# Mutating a nanobody against a SprT-like protein

The target was a SprT-like domain-containing protein from Parachlamydiales.

Target sequence: MTFGLFHDPLKLIKINRMLDSNYFPYYFVSFVVYHEMLHYVCPTYVDEKGQKHIHSKAFKEKEKQFKHYKMAQQWIKDNQNYLFNSSYSCI

Starting nanobody, numbered sequentially rather than by an antibody scheme: DVQLQASGGGSVQAGGSLRLSCVASQNISSYSNVGWYRQVPGSQRERVALILFGTPLYAGSVEGRFTISRDNAKNSIYLQMNNLKPEDSAVYYCRADDYRPYWGQGTQVTVSS

In silico complex, binder last:
């Protein structure tokens, strides 16, 4: 299970309750929410070849515009040992 | 449902290299958590390398030797394994996680001294 999910049919963002923990900094949790909101703002499309584009160019550009994008990415890198050794696999 | 097909395993001498491939049956570019796991008989499956929100992460034992990558156009995830050691011998499984986790069937890697 991921940290979050966008459910397109219901326009619903689901956030894993594991993120309700003092271990996760606010800018990481905010990044997860922002990432899922981008699925609403930059909807999936199917190109002429029938390929599905979920993380479009516009999506990727907006993702990097998140106020704390670099901090969130750096936090993930700095905490890889915790993420690897935790039982956070939420399923 | 997504089926994952792992390949590229084999036997190699210590210091050698292997490249693992995992091909998905459908587009997995939306999956924010994809990666490689390994298991030695009698032990729990362990994380080896992940791409989490586009950031590659590695277990300490493989950092600097292994490189994870993905090619969304080919619906594929790769693990380049360099400077292999006997302790790297295991069955390697790819995983892609969205609503629920999907696992590949595994590919055997055997590293001899």
């Amino acid at each position: 299970m991921t940290f979050g999910l966008f459910h397109d049919p219901l326009k619903l963002i689901k956030i894993n309750r594991m993120l309700d923990s003092n271990y996760f900094p606010y800018y990481f949790v905010s990044f997860v929410v922002y990432h899922e909101m981008l699925h609403y703002v930059c909807p999936t499309y199917v190109d002429e070849k029938g390929q599905k584009h979920i993380h479009s160019k516009a999506f990727k550009e907006k993702e990097k515009q998140f106020k704390h994008y670099k901090m969130a990415q750096q936090w993930i890198k700095d905490n890889q040992n915790y993420l690897f050794n935790s039982s956070y696999s939420c399923i | 449902d997504v089926q994952l097909q792992a390949s590229g395993g084999g036997s190699v001498q210590a210091g050698g290299s292997l490249r693992l491939s995992c091909v998905a049956s459908q587009n997995i570019s939306s999956y924010s958590n994809v990666g490689w796991y390994r298991q030695v008989p009698g032990s729990q499956r362990e994380r080896v390398a992940l791409i989490l929100f586009g950031t590659p992460l590695y277990a300490g034992s493989v950092e600097g030797r292994f490189t994870i990558s993905r090619d969304n156009a080919k619906n594929s995830i790769y693990l380049q394994m360099n400077n292999l050691k006997p302790e790297d011998s295991a069955v390697y499984y790819c995983r892609a996680d969205d609503y629920r986790p999907y696992w590949g069937q595994g590919t055997q890697v055997t590293v001899s001294s």

All structures, and all verdicts on whether a mutation strengthened, weakened or preserved binding, were computed rather than measured.

## Step 1: Phe53Tyr

For binding to the target, Phe53Tyr was predicted to be beneficial. In the binder's CDR2 loop, Phe53 had lain against target Phe3, Phe31, Val32, His35 and Ile76, with a backbone hydrogen bond to target Gln73. Tyrosine kept all but the Ile76 contact. It preserved an aromatic ring in a largely hydrophobic pocket, but its hydroxyl found no evident partner, so the contacts left the gain unexplained. This variant became the parent sequence.

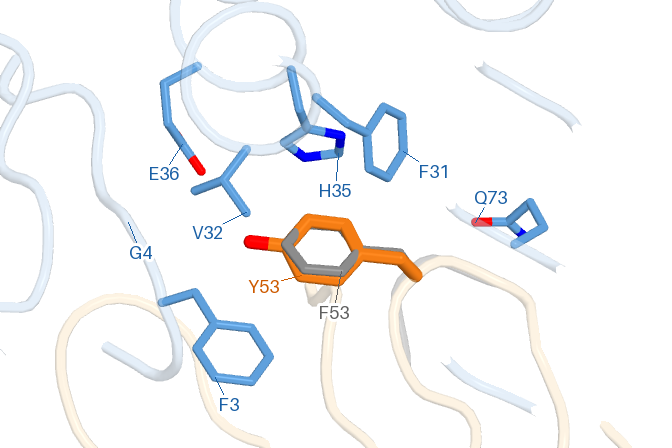
Phe53Tyr, with the old side chain gray, the new one orange, and target residues including Phe3, Phe31 and His35 blue. The close-ups each come from a single predicted structure, whose polar contacts are dashed; the text goes by what most predictions agree on, which may be fewer bonds.

## Step 2: Leu57Pro and Arg100Glu

With Leu57Pro and Arg100Glu, interaction with the target was expected to be disfavoured. Leu57 in CDR2 had covered target Ile76, Lys77, Gln80 and Phe84, whereas proline no longer reached Lys77. Arg100 in CDR3 had only grazed target Met1, and glutamate made no lasting contact. Hydrogen bonds from binder Tyr37, Arg47 and Asp98 also disappeared. Either proline's constrained backbone or the charge reversal could have been responsible, and neither mutation was kept.

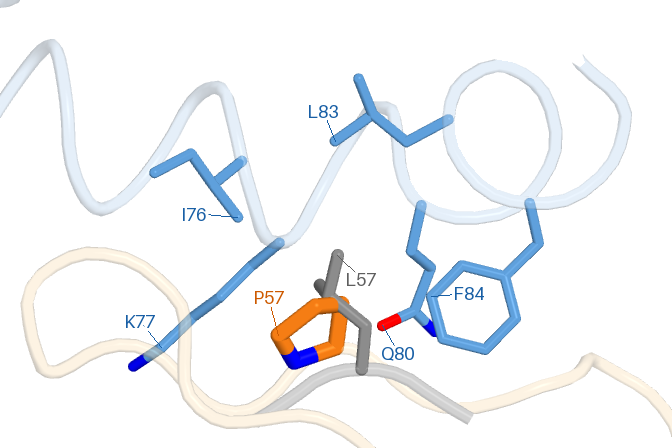
Leu57Pro beside target Ile76, Lys77, Gln80 and Phe84.

## Step 3: Tyr58Asn and Ala59Trp

Judged against the parent sequence, the variant with Tyr58Asn and Ala59Trp had a looser predicted hold on the target. Both CDR2 positions kept their contacts, residue 58 through a backbone hydrogen bond to target Gln80 and residue 59 against target Phe84. CDR1 gained hydrogen bonds, but binder Glu63 lost its bond to target Gln80, and CDR3 lost contacts with target Met1. The bulky tryptophan may have disturbed the fit, although its effect was not isolated. Both mutations were discarded.

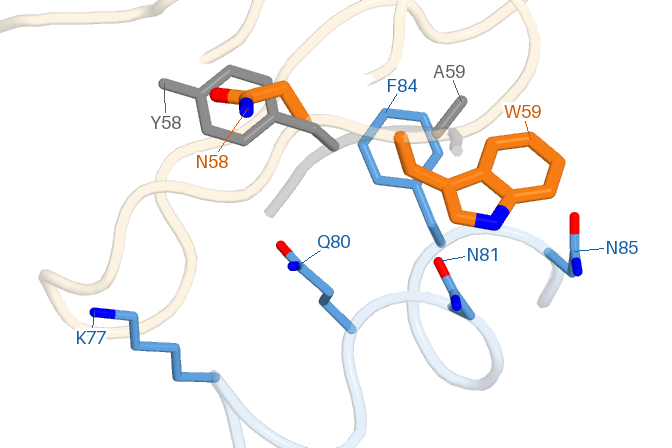
Tyr58Asn and Ala59Trp near target Gln80, Asn81 and Phe84.

## Step 4: Asn27Glu and Tyr58Val

Together, Asn27Glu and Tyr58Val benefited computed binding. In CDR1, Asn27 had hydrogen-bonded to the backbone of target Lys52, and glutamate bonded to target His53 instead. Val58 preserved the backbone bond to target Gln80, which needed no particular side chain. New hydrogen bonds joined binder Ser29 to target Lys60 and binder Ser32 to target His35, suggesting a better-seated CDR1. Neither mutation could be credited alone, and both entered the parent sequence.

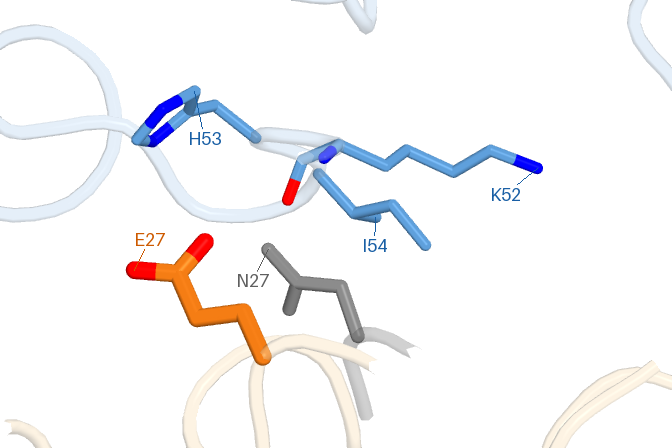
Asn27Glu alongside target Lys52, His53 and Ile54.

## Step 5: Ser32Tyr and Leu52His

Under Ser32Tyr and Leu52His, the interaction was predicted to be strongly disfavoured. Ser32 in CDR1 had hydrogen-bonded to target His35, and Leu52 in CDR2 had rested on target Phe3. The variant could not be placed reliably on the target, so its contacts were unknown. A large ring replacing serine might have caused crowding, and a polar histidine might have suited the hydrophobic patch poorly. The parent sequence was retained.

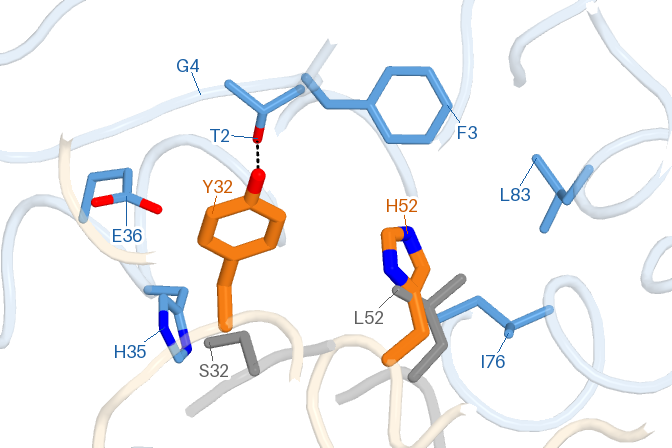
Ser32Tyr and Leu52His with target residues including Phe3, His35 and Ile76.

## Step 6: Ser29His

Relative to the parent sequence, Ser29His loosened the modelled hold on the target. This CDR1 position kept its backbone hydrogen bond to target His55, and the new ring leaned against that residue, but the bond to target Lys60 was lost. So were the hydrogen bonds from binder Glu27 and Ser32. Extra packing by binder Ser30 and Tyr31 apparently did not compensate for the thinner polar network, and serine stayed.

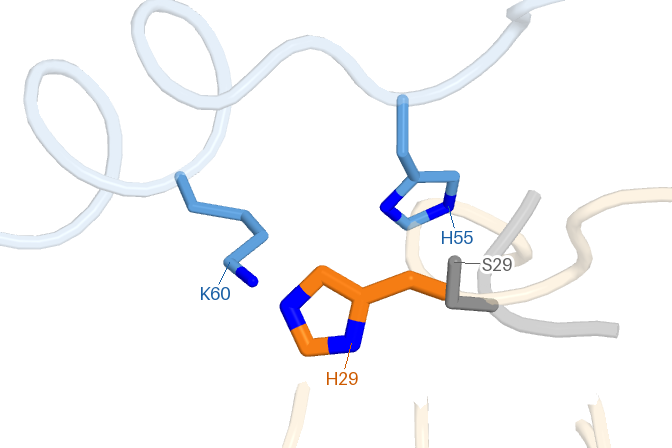
Ser29His next to target His55 and Lys60.

## Step 7: Leu50Tyr

Leu50Tyr was very harmful to predicted binding. Leu50 in CDR2 had touched target Phe84 and Ile91, while tyrosine touched only Phe84, and the nanobody shifted on the target. Some contacts formed elsewhere, but binder Ser29, Ser30 and Ser32 lost contacts with target Lys60, Ile54 and His35, respectively. The longer, rigid side chain probably could not fit without displacing the binder. The mutation was dropped.

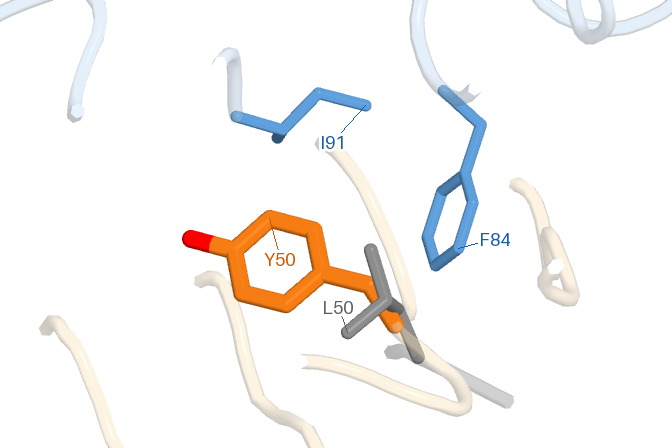
Leu50Tyr with target Phe84 and Ile91.

## Step 8: Thr55Val

With Thr55Val, interaction with the target was expected to be favoured. Thr55 in CDR2 had hydrogen-bonded to target Gln73 and lain against Ile76 and Lys77 on the same helix. Valine, similar in shape but with a methyl in place of the hydroxyl, gave up the bond and nestled against all three. Because a polar group must shed water to bind, the hydrogen bond may have been worth less than nonpolar packing here. Val55 joined the parent sequence.

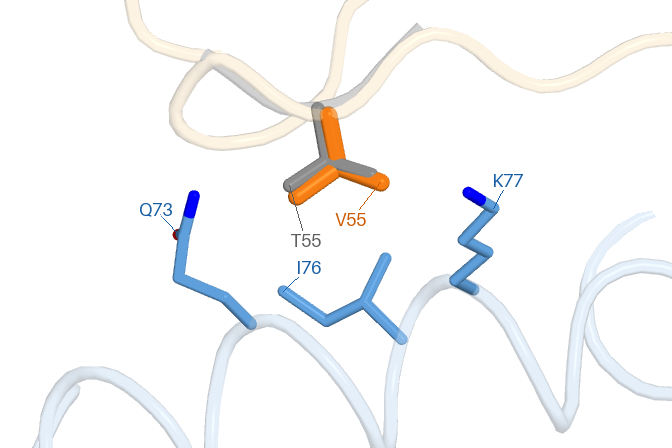
Thr55Val beside target Gln73, Ile76 and Lys77.

## Step 9: Ala59Met

The Ala59Met variant's computed hold was neither appreciably firmer nor looser than that of the parent sequence. Alanine and methionine both touched target Phe84, and the longer chain found no further partner. The position seemed to accommodate a flexible side chain without rewarding it, so alanine remained.

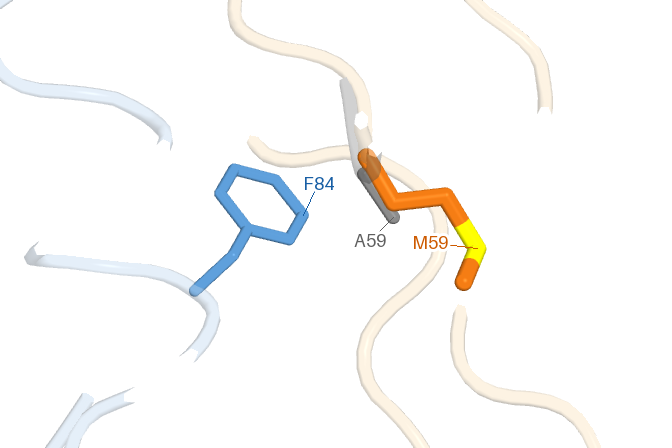
Ala59Met next to target Phe84.

## Step 10: Leu50Asn and Tyr53His

For binding to the target, Leu50Asn with Tyr53His was predicted to be very harmful. Asn50 still met target Phe84, but offered a polar amide to its hydrophobic ring. His53 retained target Phe31 and His35 and made a backbone bond to Gln73, while losing Phe3 and Ile76. Binder Ser32 and Asn33 lost hydrogen bonds too. Reduced hydrophobic contact was a plausible cause, though it could not be apportioned between the mutations. Neither was carried forward.

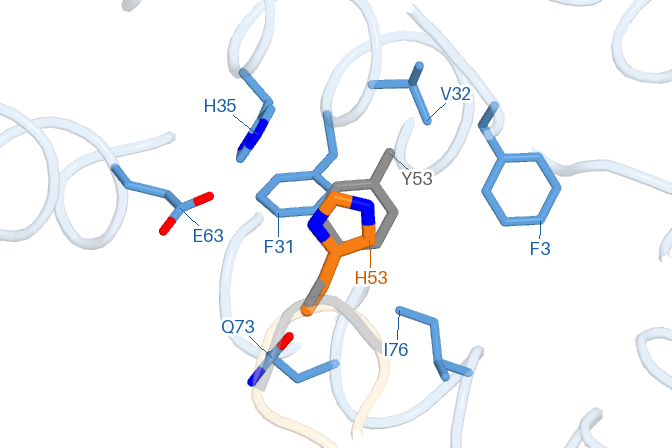
Tyr53His among target residues including Phe3, Phe31, His35 and Ile76.

## Step 11: Ser30Leu

Under Ser30Leu, the modelled interaction was heavily disfavoured. Ser30 in CDR1 had both touched target Ile54 and hydrogen-bonded to its backbone. Leucine kept only the packing, and neighbouring binder Ser29 and Ser32 lost their hydrogen bonds as well. Although leucine might seem a natural partner for isoleucine, a small residue able to bond to the target's backbone appeared to matter more. Serine was kept.

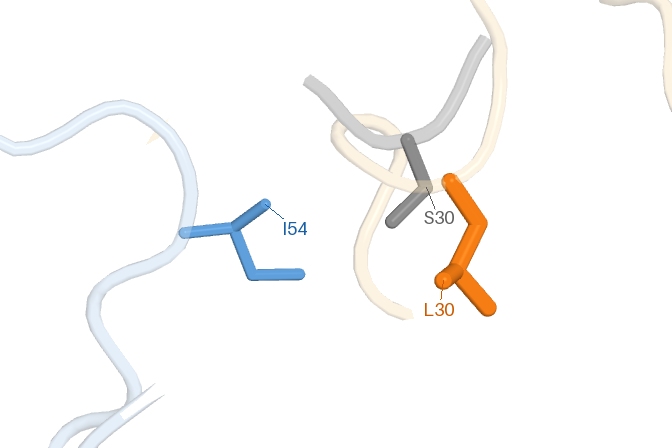
Ser30Leu beside target Ile54, with the old binder superimposed on the new pose.

## Step 12: Glu27Ser

Compared with the parent sequence, the Glu27Ser variant had a looser predicted hold. In the current parent's model, Glu27 only brushed target Gln51, Lys52, His53 and His55, and serine brushed just the first two. Hydrogen bonds from binder Ser29, Glu63 and Asp97 were lost elsewhere. Such faint direct contacts explained little, although glutamate's negative charge may have complemented target Lys52 at a distance. Glu27 remained.

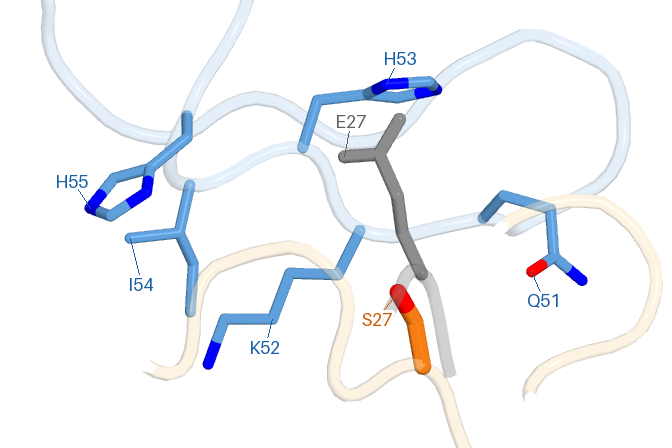
Glu27Ser along target residues Gln51 to His55.

## Step 13: Tyr53Leu

Tyr53Leu did great harm to computed binding. Leucine kept target Phe31 and Ile76 and reached Phe28, but lost Phe3 and His35. The nanobody settled into a different position, forming some new contacts while binder Ser29 and Ser30 lost their links to target His55, Lys60 and Ile54. Hydrophobicity alone therefore seemed insufficient in this pocket, which probably needed a broad, flat ring. The mutation was not adopted.

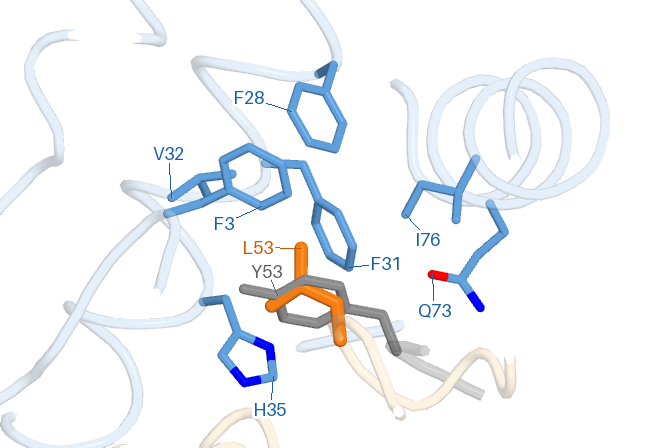
Tyr53Leu among target residues including Phe3, Phe28, Phe31 and His35.

## Step 14: Tyr53Phe and Val55Ile

With Tyr53Phe and Val55Ile, the interaction was expected to be strongly disfavoured. Both positions kept their packing partners, and Phe53 added a backbone bond to target Gln73. The losses lay elsewhere, in hydrogen bonds from binder Ser29 and Ser32 and the contact between binder Leu52 and target Ile76. The direction agreed with the preference for tyrosine in step 1, but isoleucine's extra bulk may also have contributed. Local contacts did not explain the size of the decline, and the parent sequence stood.

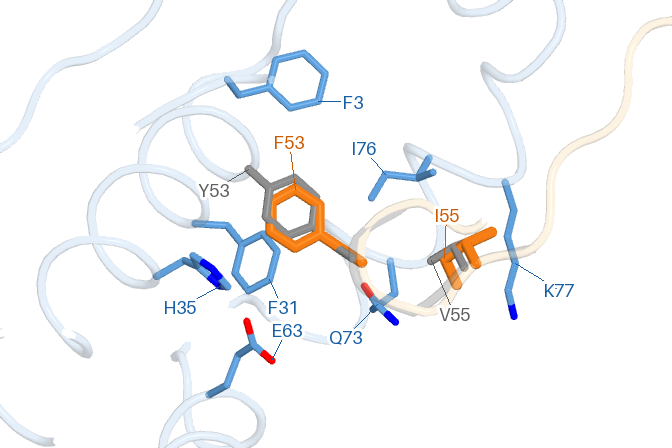
Tyr53Phe and Val55Ile with target residues including Phe3, His35, Gln73 and Ile76.

## Step 15: Arg95His

Judged against the parent sequence, the Arg95His variant's modelled hold was looser. Arg95 in CDR3 had lightly touched target Ser89, Cys90 and Ile91, whereas the shorter histidine had no consistent partner. Binder Tyr53 gained contact with target Val32, but binder Ser29, Ser32 and Asn33 lost hydrogen bonds. Arginine may thus have supported the interface indirectly, and it was retained.

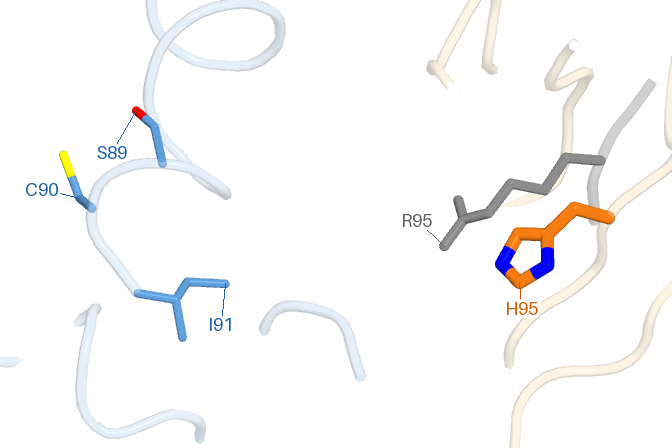
Arg95His near target Ser89, Cys90 and Ile91.

## Step 16: Leu57Ser

Leu57Ser was predicted to be very harmful to binding. Leucine had spanned target Ile76, Lys77, Gln80 and Phe84, but serine reached only Gln80, and binder Glu63 lost its hydrogen bond to that residue. The small polar side chain presumably left this helical surface poorly covered, a reading consistent with proline's shorter reach in step 2. Leucine stayed.

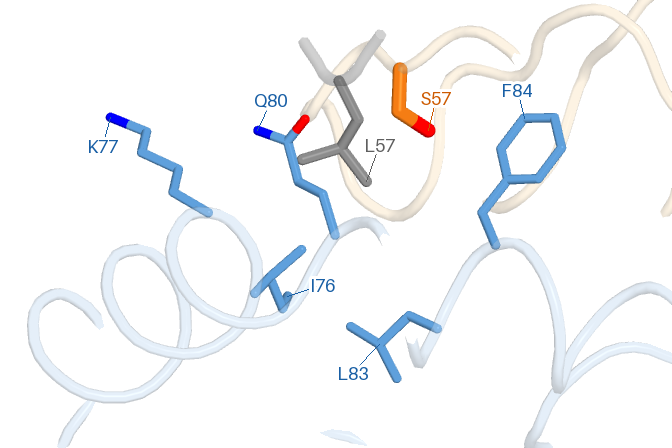
Leu57Ser beside target Ile76, Lys77, Gln80 and Phe84.

## Step 17: Ser29Arg

Under Ser29Arg, the computed interaction was strongly disfavoured. The backbone bond to target His55 survived, but the bond to target Lys60 did not, and binder Ser32 and Asn33 lost their bonds to target His35 and Thr2. As with histidine, a larger residue seemed to unsettle CDR1, and arginine may also have been repelled by the positive charge of target Lys60. The mutation was discarded.

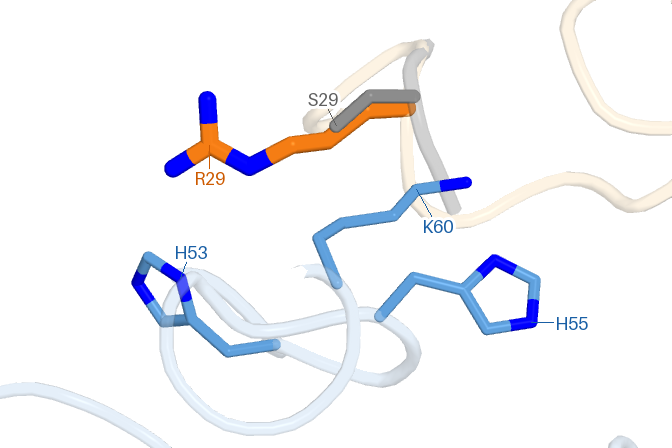
Ser29Arg with target His53, His55 and Lys60.

## The final design

The best design was the parent sequence established in step 8, carrying Asn27Glu, Phe53Tyr, Thr55Val and Tyr58Val. Its predicted binding was far better than that of the starting nanobody, and its interface was modelled with confidence.

Final sequence: DVQLQASGGGSVQAGGSLRLSCVASQEISSYSNVGWYRQVPGSQRERVALILYGVPLVAGSVEGRFTISRDNAKNSIYLQMNNLKPEDSAVYYCRADDYRPYWGQGTQVTVSS

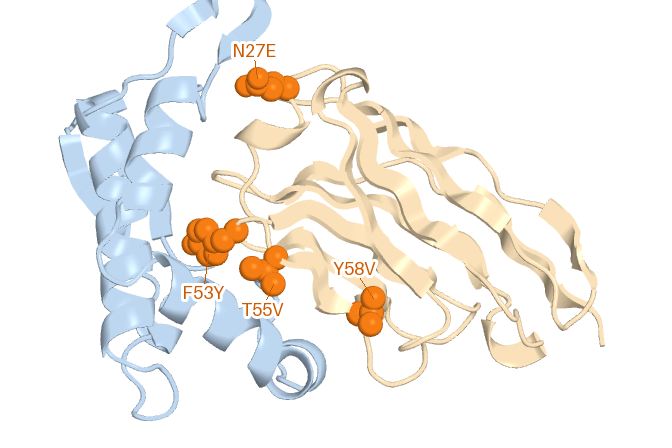
The whole final complex, with the target pale blue, the binder pale orange and the side chains that differ from the start as orange spheres.

## What the predictions favoured

The predictions favoured a hydrophobic CDR2 laid across target Phe3, Phe31, Ile76 and Phe84. On the binder, position 53 did best as tyrosine, ahead of phenylalanine and far ahead of leucine, and position 55 did better as valine than as threonine. Leucines at 50, 52 and 57 completed this surface. Position 58 bonded through its backbone, while 59 accepted alanine or methionine.

In CDR1, the preference was for small polar residues. Binder Ser29, Ser30 and Ser32 hydrogen-bonded to target His55, Lys60, Ile54 and His35, and glutamate outperformed serine at binder position 27. Binder Asn33, framework Tyr37 and Arg47, and CDR3 residues 97 to 99 secured the two ends of the target chain, largely through its backbone, although these positions were never varied.

The changes to avoid were added bulk at binder positions 29, 30 and 50, loss of the ring at 53, a small polar residue at 57 and histidine in place of Arg95. Tyrosine at 32, proline at 57, asparagine at 50, histidine at 52 or 53, isoleucine at 55 and tryptophan at 59 were also suspect, but were tested only in pairs. Overall, the models favoured close-fitting nonpolar side chains in CDR2 that left the hydrogen bonds of CDR1 undisturbed.